# Mutations in a minibinder against the HigA antitoxin

The target was the HigA family addiction module antitoxin from *Dolichospermum circinale*.

Target sequence: MNYHDFAEVLEISHQTIQEIINGEKSITVDIAIRLGKALGNGLRLWLNLQQKVDVWDALQSHQQEYNKVMTLVYKKYEFYHSLSTSINSNN

Starting binder sequence: MSEEEKEEAKKILKEALKEGGYEGFNRSFQELIEDLESKPDFNPKDLKELQRIYLKVLAEAMSE

The two are predicted to dock like this:
Amino acid sequence: MNYHDFAEVLEISHQTIQEIINGEKSITVDIAIRLGKALGNGLRLWLNLQQKVDVWDALQSHQQEYNKVMTLVYKKYEFYHSLSTSINSNN
Amino acid sequence: MSEEEKEEAKKILKEALKEGGYEGFNRSFQELIEDLESKPDFNPKDLKELQRIYLKVLAEAMSE
């Protein structure tokens, strides 16, 4: 009930909004589009945030399975040796 | 996020919405995201908590 007006703006149920706010439901692509339009911050913001969480969750849950995947093409990266700084771009 | 960090984020977002409307609200949200991501011990789960706080502040403001 407390979220009725927000749910009306998004054209979804207040139960769905409550589940998202309570952390019981992830933001889907459909919800990201609705949020990005309503709030004017674009669906890309919402998808990028959800992707960061999903990647982290996958790596925590399935790391051993991913470690079995064979690398067919190694990424080459450039770095300077003078300060021993490296930047990993895997992912 | 600690309970203290959550309350501070909530306070910042409430003030930003009141003073700057949706544009100020979204700007403060982006700044808070950047602050979290800049921490040496950054955990992407904190972005999910911040997202929930953002949505809660907005939903409460719309419903009185």
């Amino acid at each position: 009930m407390n979220y009725h007006d927000f749910a009306e703006v998004l054209e979804i149920s207040h139960q769905t909004i409550q589940e998202i706010i309570n952390g019981e439901k992830s933001i889907t692509v459909d919800i990201a589009i609705r949020l990005g339009k309503a709030l004017g911050n674009g669906l890309r913001l919402w998808l990028n945030l959800q992707q960061k969480v999903d990647v982290w969750d996958a790596l925590q849950s399935h790391q051993q399975e991913y470690n079995k995947v064979m690398t067919l093409v190694y990424k080459k990266y450039e770095f300077y040796h003078s300060l021993s700084t490296s930047i990993n771009s895997n992912n | 996020m600690s309970e203290e960090e959550k309350e501070e984020a909530k306070k910042i977002l409430k003030e930003a919405l009141k003073e700057g409307g949706y544009e100020g609200f979204n700007r403060s949200f982006q700044e808070l995201i950047e602050d979290l991501e800049s921490k040496p011990d950054f955990n992407p789960k904190d972005l999910k908590e911040l997202q929930r706080i953002y949505l809660k502040v907005l939903a409460e403001a719309m419903s009185e």

All structures and binding effects described here were computed predictions, not measurements.

## p.Asn43Val

The binder loop mutation p.Asn43Val ranked better than the starting design and became the baseline. Both side chains lay against target Trp56, but nonpolar valine probably suited the aromatic ring better than a polar amide did.

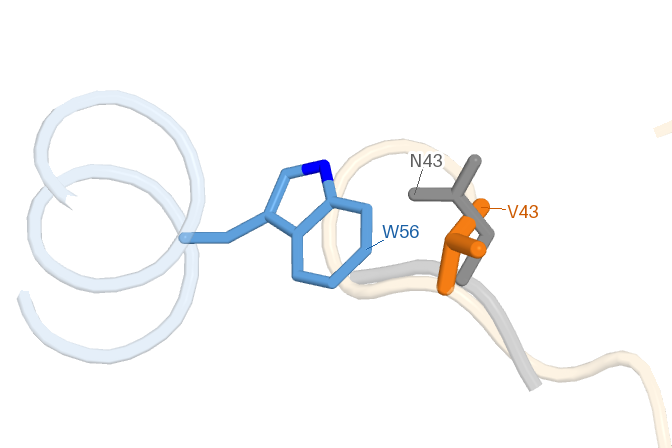
Binder p.Asn43Val beside target Trp56, with the old side chain gray, the new one orange and the target blue. Each close-up shows one of several predicted models, with close polar atoms joined by dashes; some don't hold up in repeat predictions, and the text doesn't count them.

## p.Gln30Leu + p.Arg52Gln + p.Met62Leu

The combination p.Gln30Leu + p.Arg52Gln + p.Met62Leu was predicted to be beneficial and was carried forward. In helix 2, binder Leu30 settled against target Leu45, which glutamine had only grazed. In helix 3, binder Gln52 kept arginine's hydrogen bonds to the target backbone at Ile21 and Asn22, while Leu62 retained target Phe6 but lost Asp5 and Val9. Binder Lys48 also gained a hydrogen bond to the backbone of target Gly23. No single mutation could be credited.

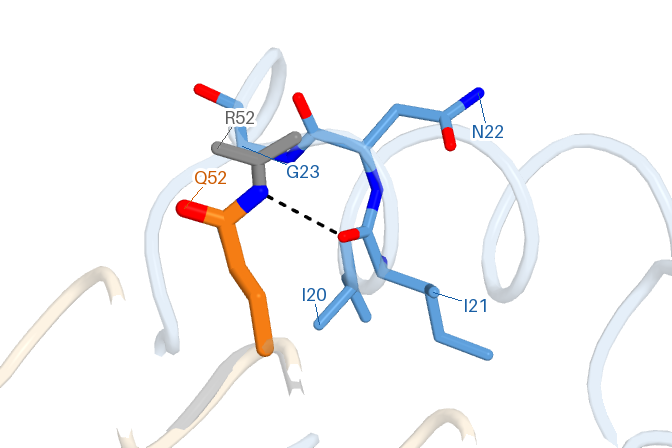
Binder p.Arg52Gln with target Ile20, Ile21, Asn22 and Gly23.

## p.Asn26His

In helix 2, p.Asn26His ranked worse and was dropped. Asparagine had hydrogen-bonded to the backbone of target Leu39, whereas histidine bonded to target Asn41. The backbone bond was apparently the more valuable, or the ring fitted less well.

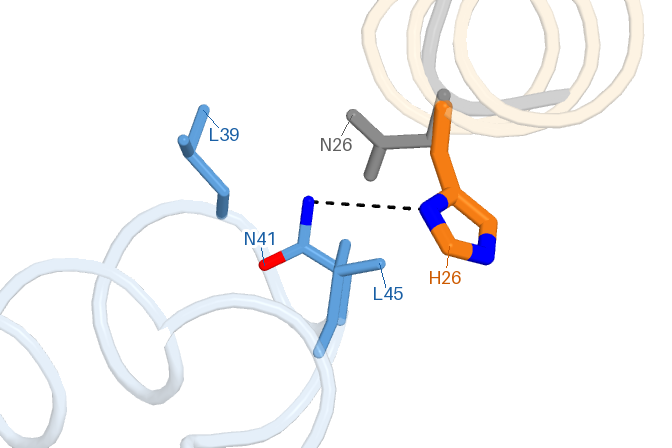
Binder p.Asn26His with target Leu39, Asn41 and Leu45.

## p.Gln51Met

The helix 3 candidate p.Gln51Met ranked better and became the new baseline. Methionine kept the contact with target Trp46 and exchanged Ile27 for Leu49, while binder Leu55 picked up target Leu35. These hydrophobic surroundings probably favored a flexible nonpolar chain over an amide, which is costly to bury without hydrogen-bond partners.

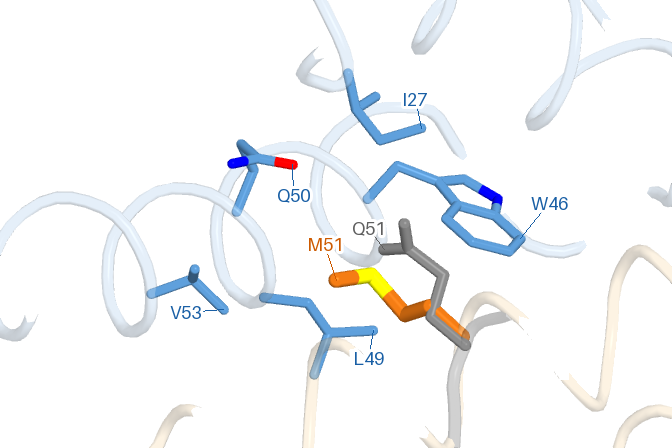
Binder p.Gln51Met with target Ile27, Trp46, Leu49, Gln50 and Val53.

## p.Leu30Phe + p.Ile33Val + p.Pro44Thr

Together, p.Leu30Phe + p.Ile33Val + p.Pro44Thr ranked far worse and were discarded. Binder Phe30 additionally reached target Leu49, and Thr44 added target Lys52 and Val53. However, the shorter Val33 only brushed target Leu49, binder Phe29 lost target Leu45 and Trp46, and binder Val43 lost target Trp56. Disruption of existing packing may have outweighed the gains, though the responsible mutation was not isolated.

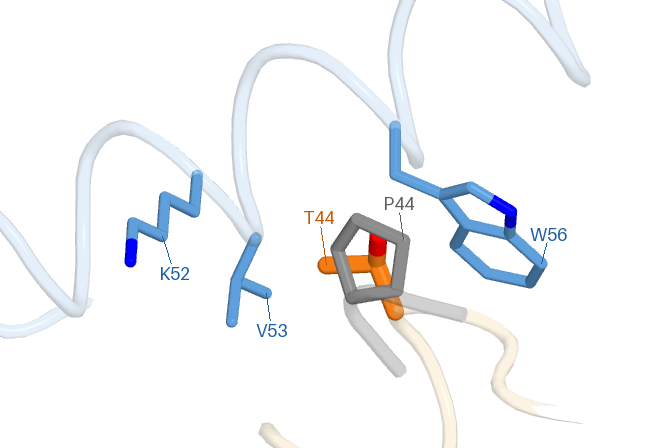
Binder p.Pro44Thr with target Lys52, Val53 and Trp56.

## p.Glu37Ala + p.Lys56Ser + p.Leu62Lys

The candidate p.Glu37Ala + p.Lys56Ser + p.Leu62Lys was predicted to be strongly deleterious, so the baseline stood. Alanine removed the salt bridge to target Lys52, serine gave up most contact with target Met1 and Ile21, and the new lysine left target Phe6. The binder's C-terminal region formed new backbone hydrogen bonds with target Met1 and Asn2, but these evidently did not compensate. Any of the losses could have contributed.

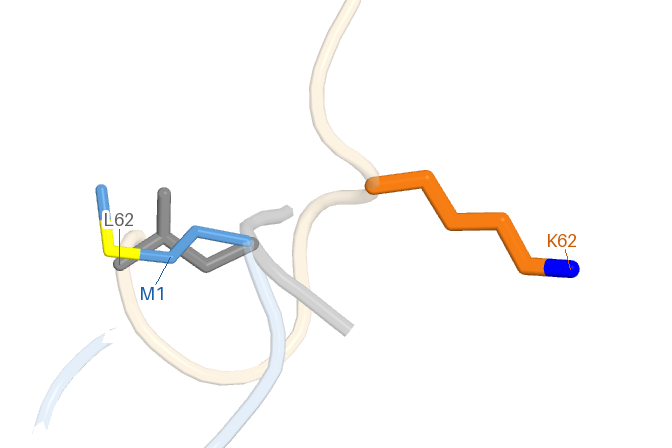
Binder p.Leu62Lys near target Met1, with the old binder overlaid on the new pose.

## p.Lys39Arg

The loop mutation p.Lys39Arg was predicted to be neutral and was not kept. It preserved the positive charge, and neither side chain engaged the target consistently.

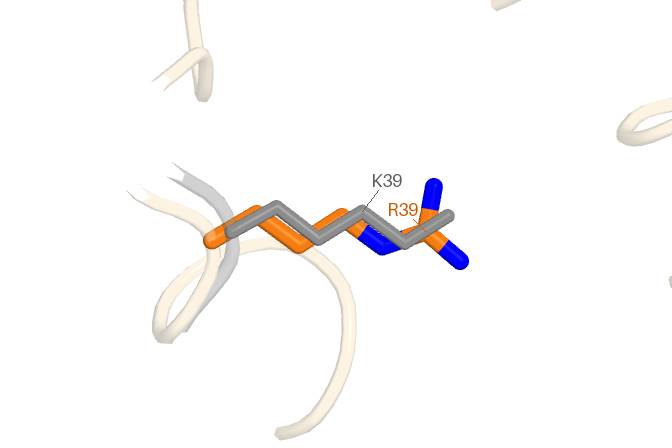
Binder p.Lys39Arg, with no target residue close enough to draw.

## p.Lys45Gln

With p.Lys45Gln in helix 3, the ranking hardly moved, and the baseline remained. Lysine had skimmed target Trp56, whereas glutamine hydrogen-bonded to target Asp57. Competition from water may have left that bond little net value.

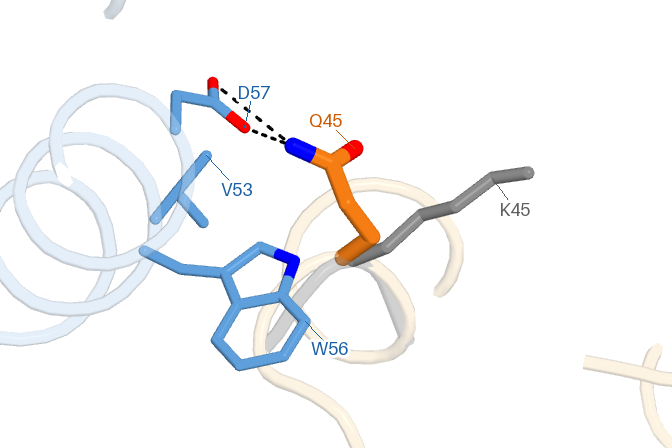
Binder p.Lys45Gln with target Val53, Trp56 and Asp57.

## p.Leu62Arg

Near the end of helix 3, p.Leu62Arg ranked worse and was rejected. Leucine had rested against target Phe6, but arginine found no lasting partner. Binder Ala59 also lost target Phe6, and binder Leu55 lost target Leu35. The same losses had accompanied lysine here, suggesting that a nonpolar residue helped seat this end of the helix.

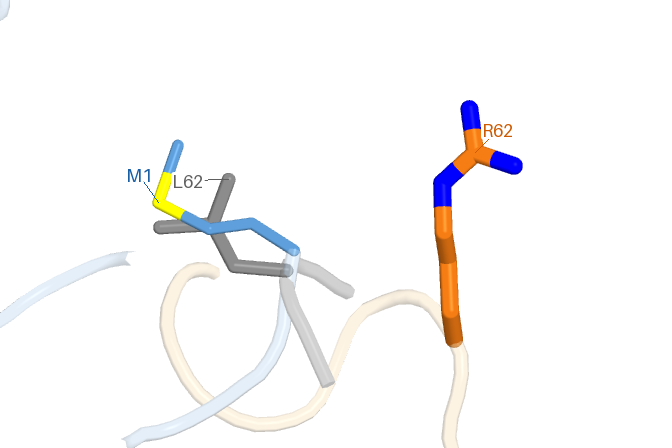
Binder p.Leu62Arg near target Met1, with the old binder superimposed on the new pose.

## p.Pro44Ala

At the start of helix 3, p.Pro44Ala ranked about level with the baseline and was not adopted. Alanine kept proline's contact with target Trp56 and added target Lys52, so the proline ring appeared dispensable.

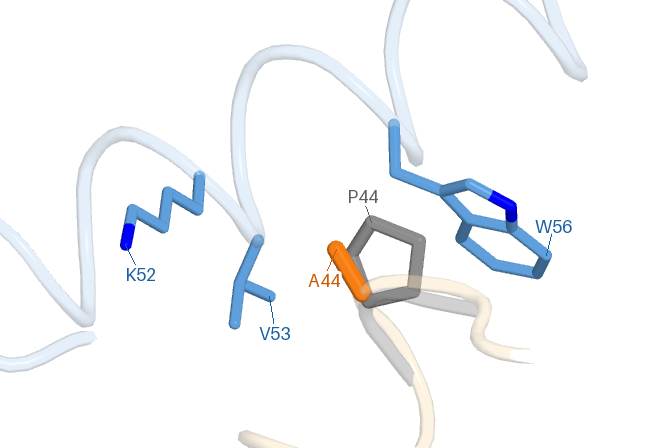
Binder p.Pro44Ala with target Lys52, Val53 and Trp56.

## p.Leu55Lys

A strongly deleterious effect was predicted for p.Leu55Lys, and leucine was retained. From the middle of helix 3, it had nestled among target Phe6, Ile21, Leu35 and Trp46. Lysine kept only Ile21 of these and hydrogen-bonded to the backbone of target Ile20, while binder Lys48 lost its bond to target Gly23. The charged group probably could not be buried in this hydrophobic pocket.

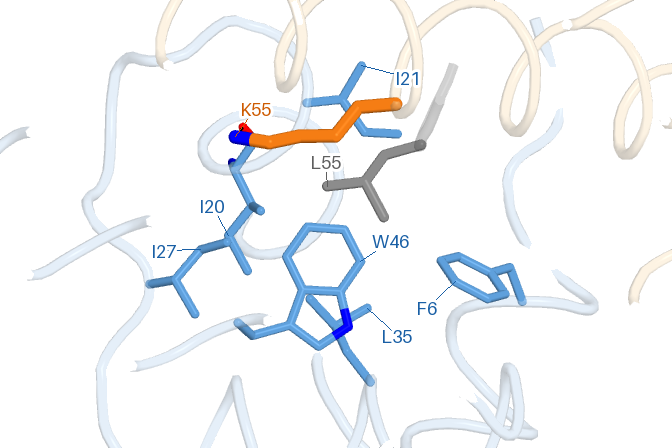
Binder p.Leu55Lys with target Phe6, Ile20, Ile21, Ile27, Leu35 and Trp46.

## p.Tyr54Met

The helix 3 mutation p.Tyr54Met was predicted to be neutral and was set aside. Methionine lost tyrosine's hydrogen bond to target Asn41 but still met target Leu39 and Trp46, and binder Phe25 gained contact with target Leu39. Either the bond mattered little or the new packing offset its loss.

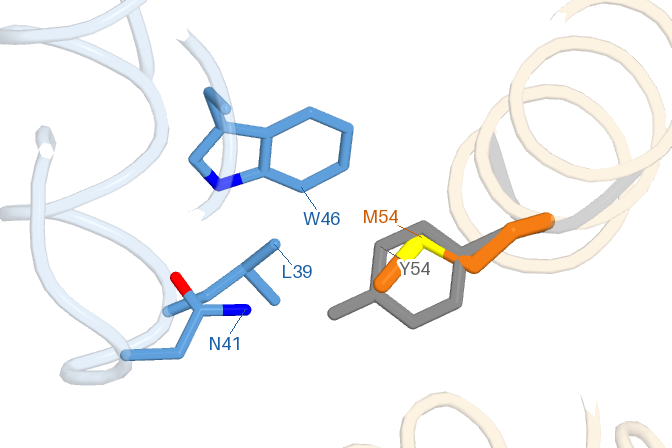
Binder p.Tyr54Met with target Leu39, Asn41 and Trp46.

## p.Glu31Asp

The candidate p.Glu31Asp ranked much like the baseline and did not replace it. It shortened an acidic side chain in helix 2 that had no stable target contact before or after.

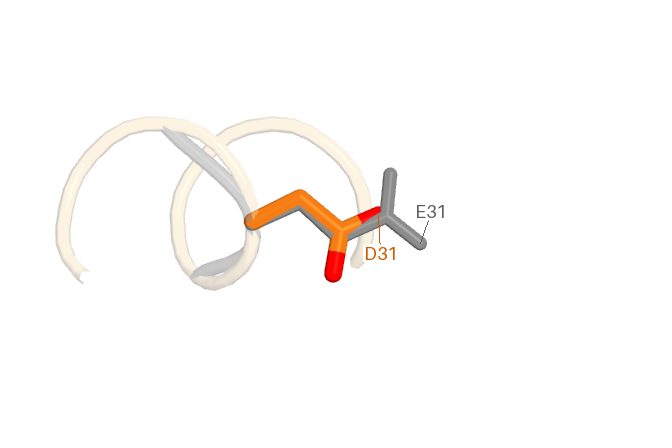
Binder p.Glu31Asp, with no target residue near enough to show.

## p.Lys45Glu + p.Lys56Leu + p.Ser63Lys

In helix 3, p.Lys45Glu + p.Lys56Leu + p.Ser63Lys had a neutral predicted effect and was not carried forward. Binder Glu45 brought a negative charge near target Asp57, while Leu56 kept target Met1 and Ile21 and added Tyr3. Binder position 63 remained marginal to the interface. Repulsion and extra packing may have cancelled, or each may have been minor.

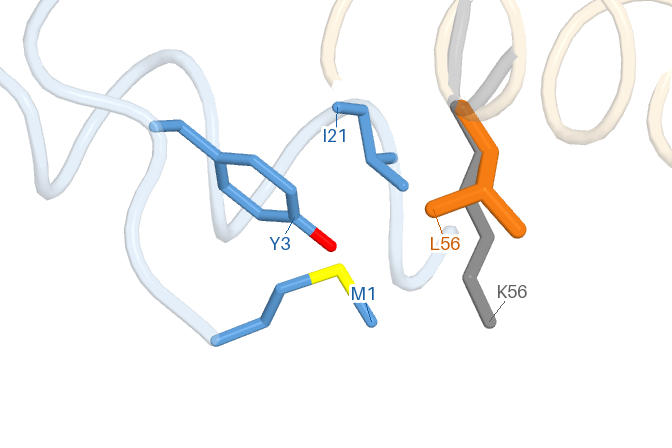
Binder p.Lys56Leu with target Met1, Tyr3 and Ile21.

## p.Lys45Gly

Removing a side chain through p.Lys45Gly left the ranking essentially unchanged, and lysine stayed. Both residues made only glancing contact with target Trp56. Glycine often destabilizes helices but was perhaps tolerated this close to the start of helix 3.

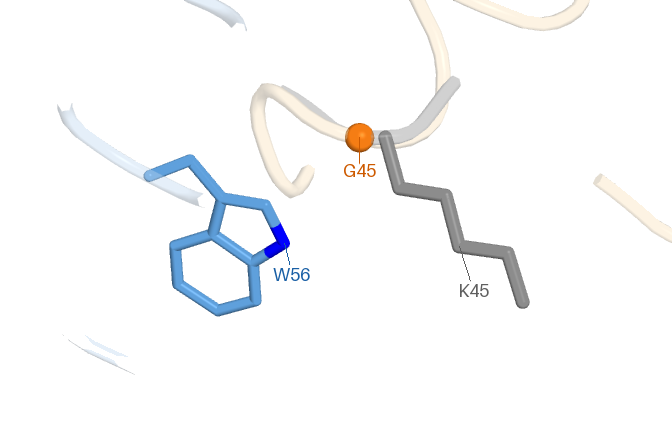
Binder p.Lys45Gly beside target Trp56.

## p.Glu15Lys + p.Glu31Asp + p.Pro44Ala

The combination p.Glu15Lys + p.Glu31Asp + p.Pro44Ala was predicted to be neutral and was not retained. Binder positions 15 and 31, in helices 1 and 2, had no persistent target contact with either residue. Alanine again touched target Lys52 and Trp56, as it had when tested alone.

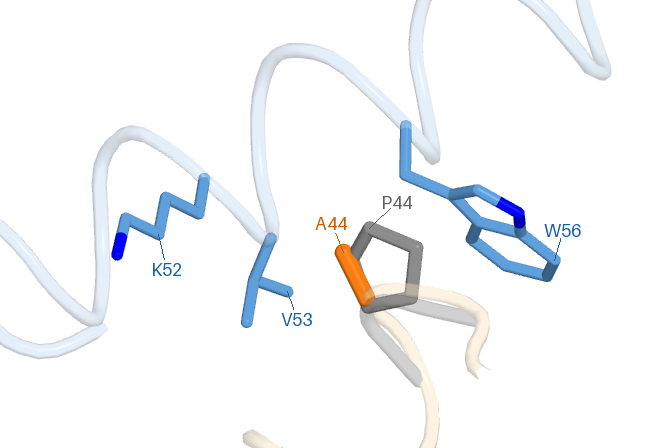
Binder p.Pro44Ala in the combined candidate, with target Lys52, Val53 and Trp56.

## p.Glu60Ile

The helix 3 candidate p.Glu60Ile ranked about the same as the baseline, which was kept. Glutamate and isoleucine both lay against target Met1, suggesting that this terminal residue offered little reward for added hydrophobicity.

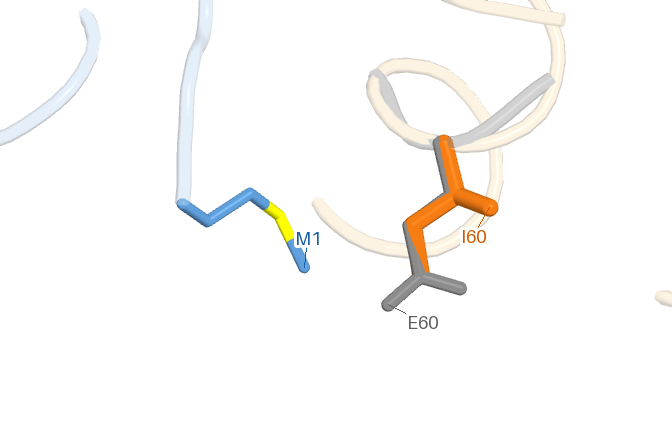
Binder p.Glu60Ile beside target Met1.

## Final design

The best design carried p.Gln30Leu + p.Asn43Val + p.Gln51Met + p.Arg52Gln + p.Met62Leu. It ranked far better than the starting binder, and its interface was predicted with confidence.

Final sequence: MSEEEKEEAKKILKEALKEGGYEGFNRSFLELIEDLESKPDFVPKDLKELMQIYLKVLAEALSE

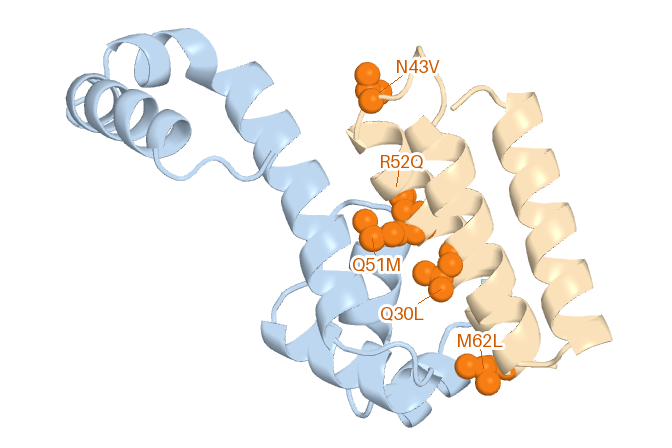
The whole final complex, with the target pale blue, the binder pale orange and side chains that differ from the start as orange spheres.

## What the predictions favored

The predictions favored a broad nonpolar face on binder helices 2 and 3. Binder Leu55 occupied the pocket formed by target Phe6, Ile21, Leu35 and Trp46, and binder Leu58, Ala59 and Leu62 gathered around target Phe6. Binder Phe29, Leu30, Ile33, Leu47 and Met51 covered the patch of target Leu45, Trp46 and Leu49. Both gains traceable to single mutations replaced an amide with a nonpolar side chain beside a target tryptophan: binder Val43 at Trp56, and binder Met51 at Trp46. Binder position 54 accepted tyrosine or methionine.

Among polar contacts, the predictions preferred asparagine to histidine at binder position 26, where it bonded to the backbone of target Leu39. Binder Lys48 and Gln52 also bonded to the target backbone, and binder Glu37 paired with target Lys52, although their individual contributions were not isolated.

The predictions argued against positive charge at binder positions 55 and 62, and against combinations that loosened the packing of binder Phe29, Ile33 and Val43. Mutations away from the interface, or at binder positions 45 and 60, brought no clear predicted benefit.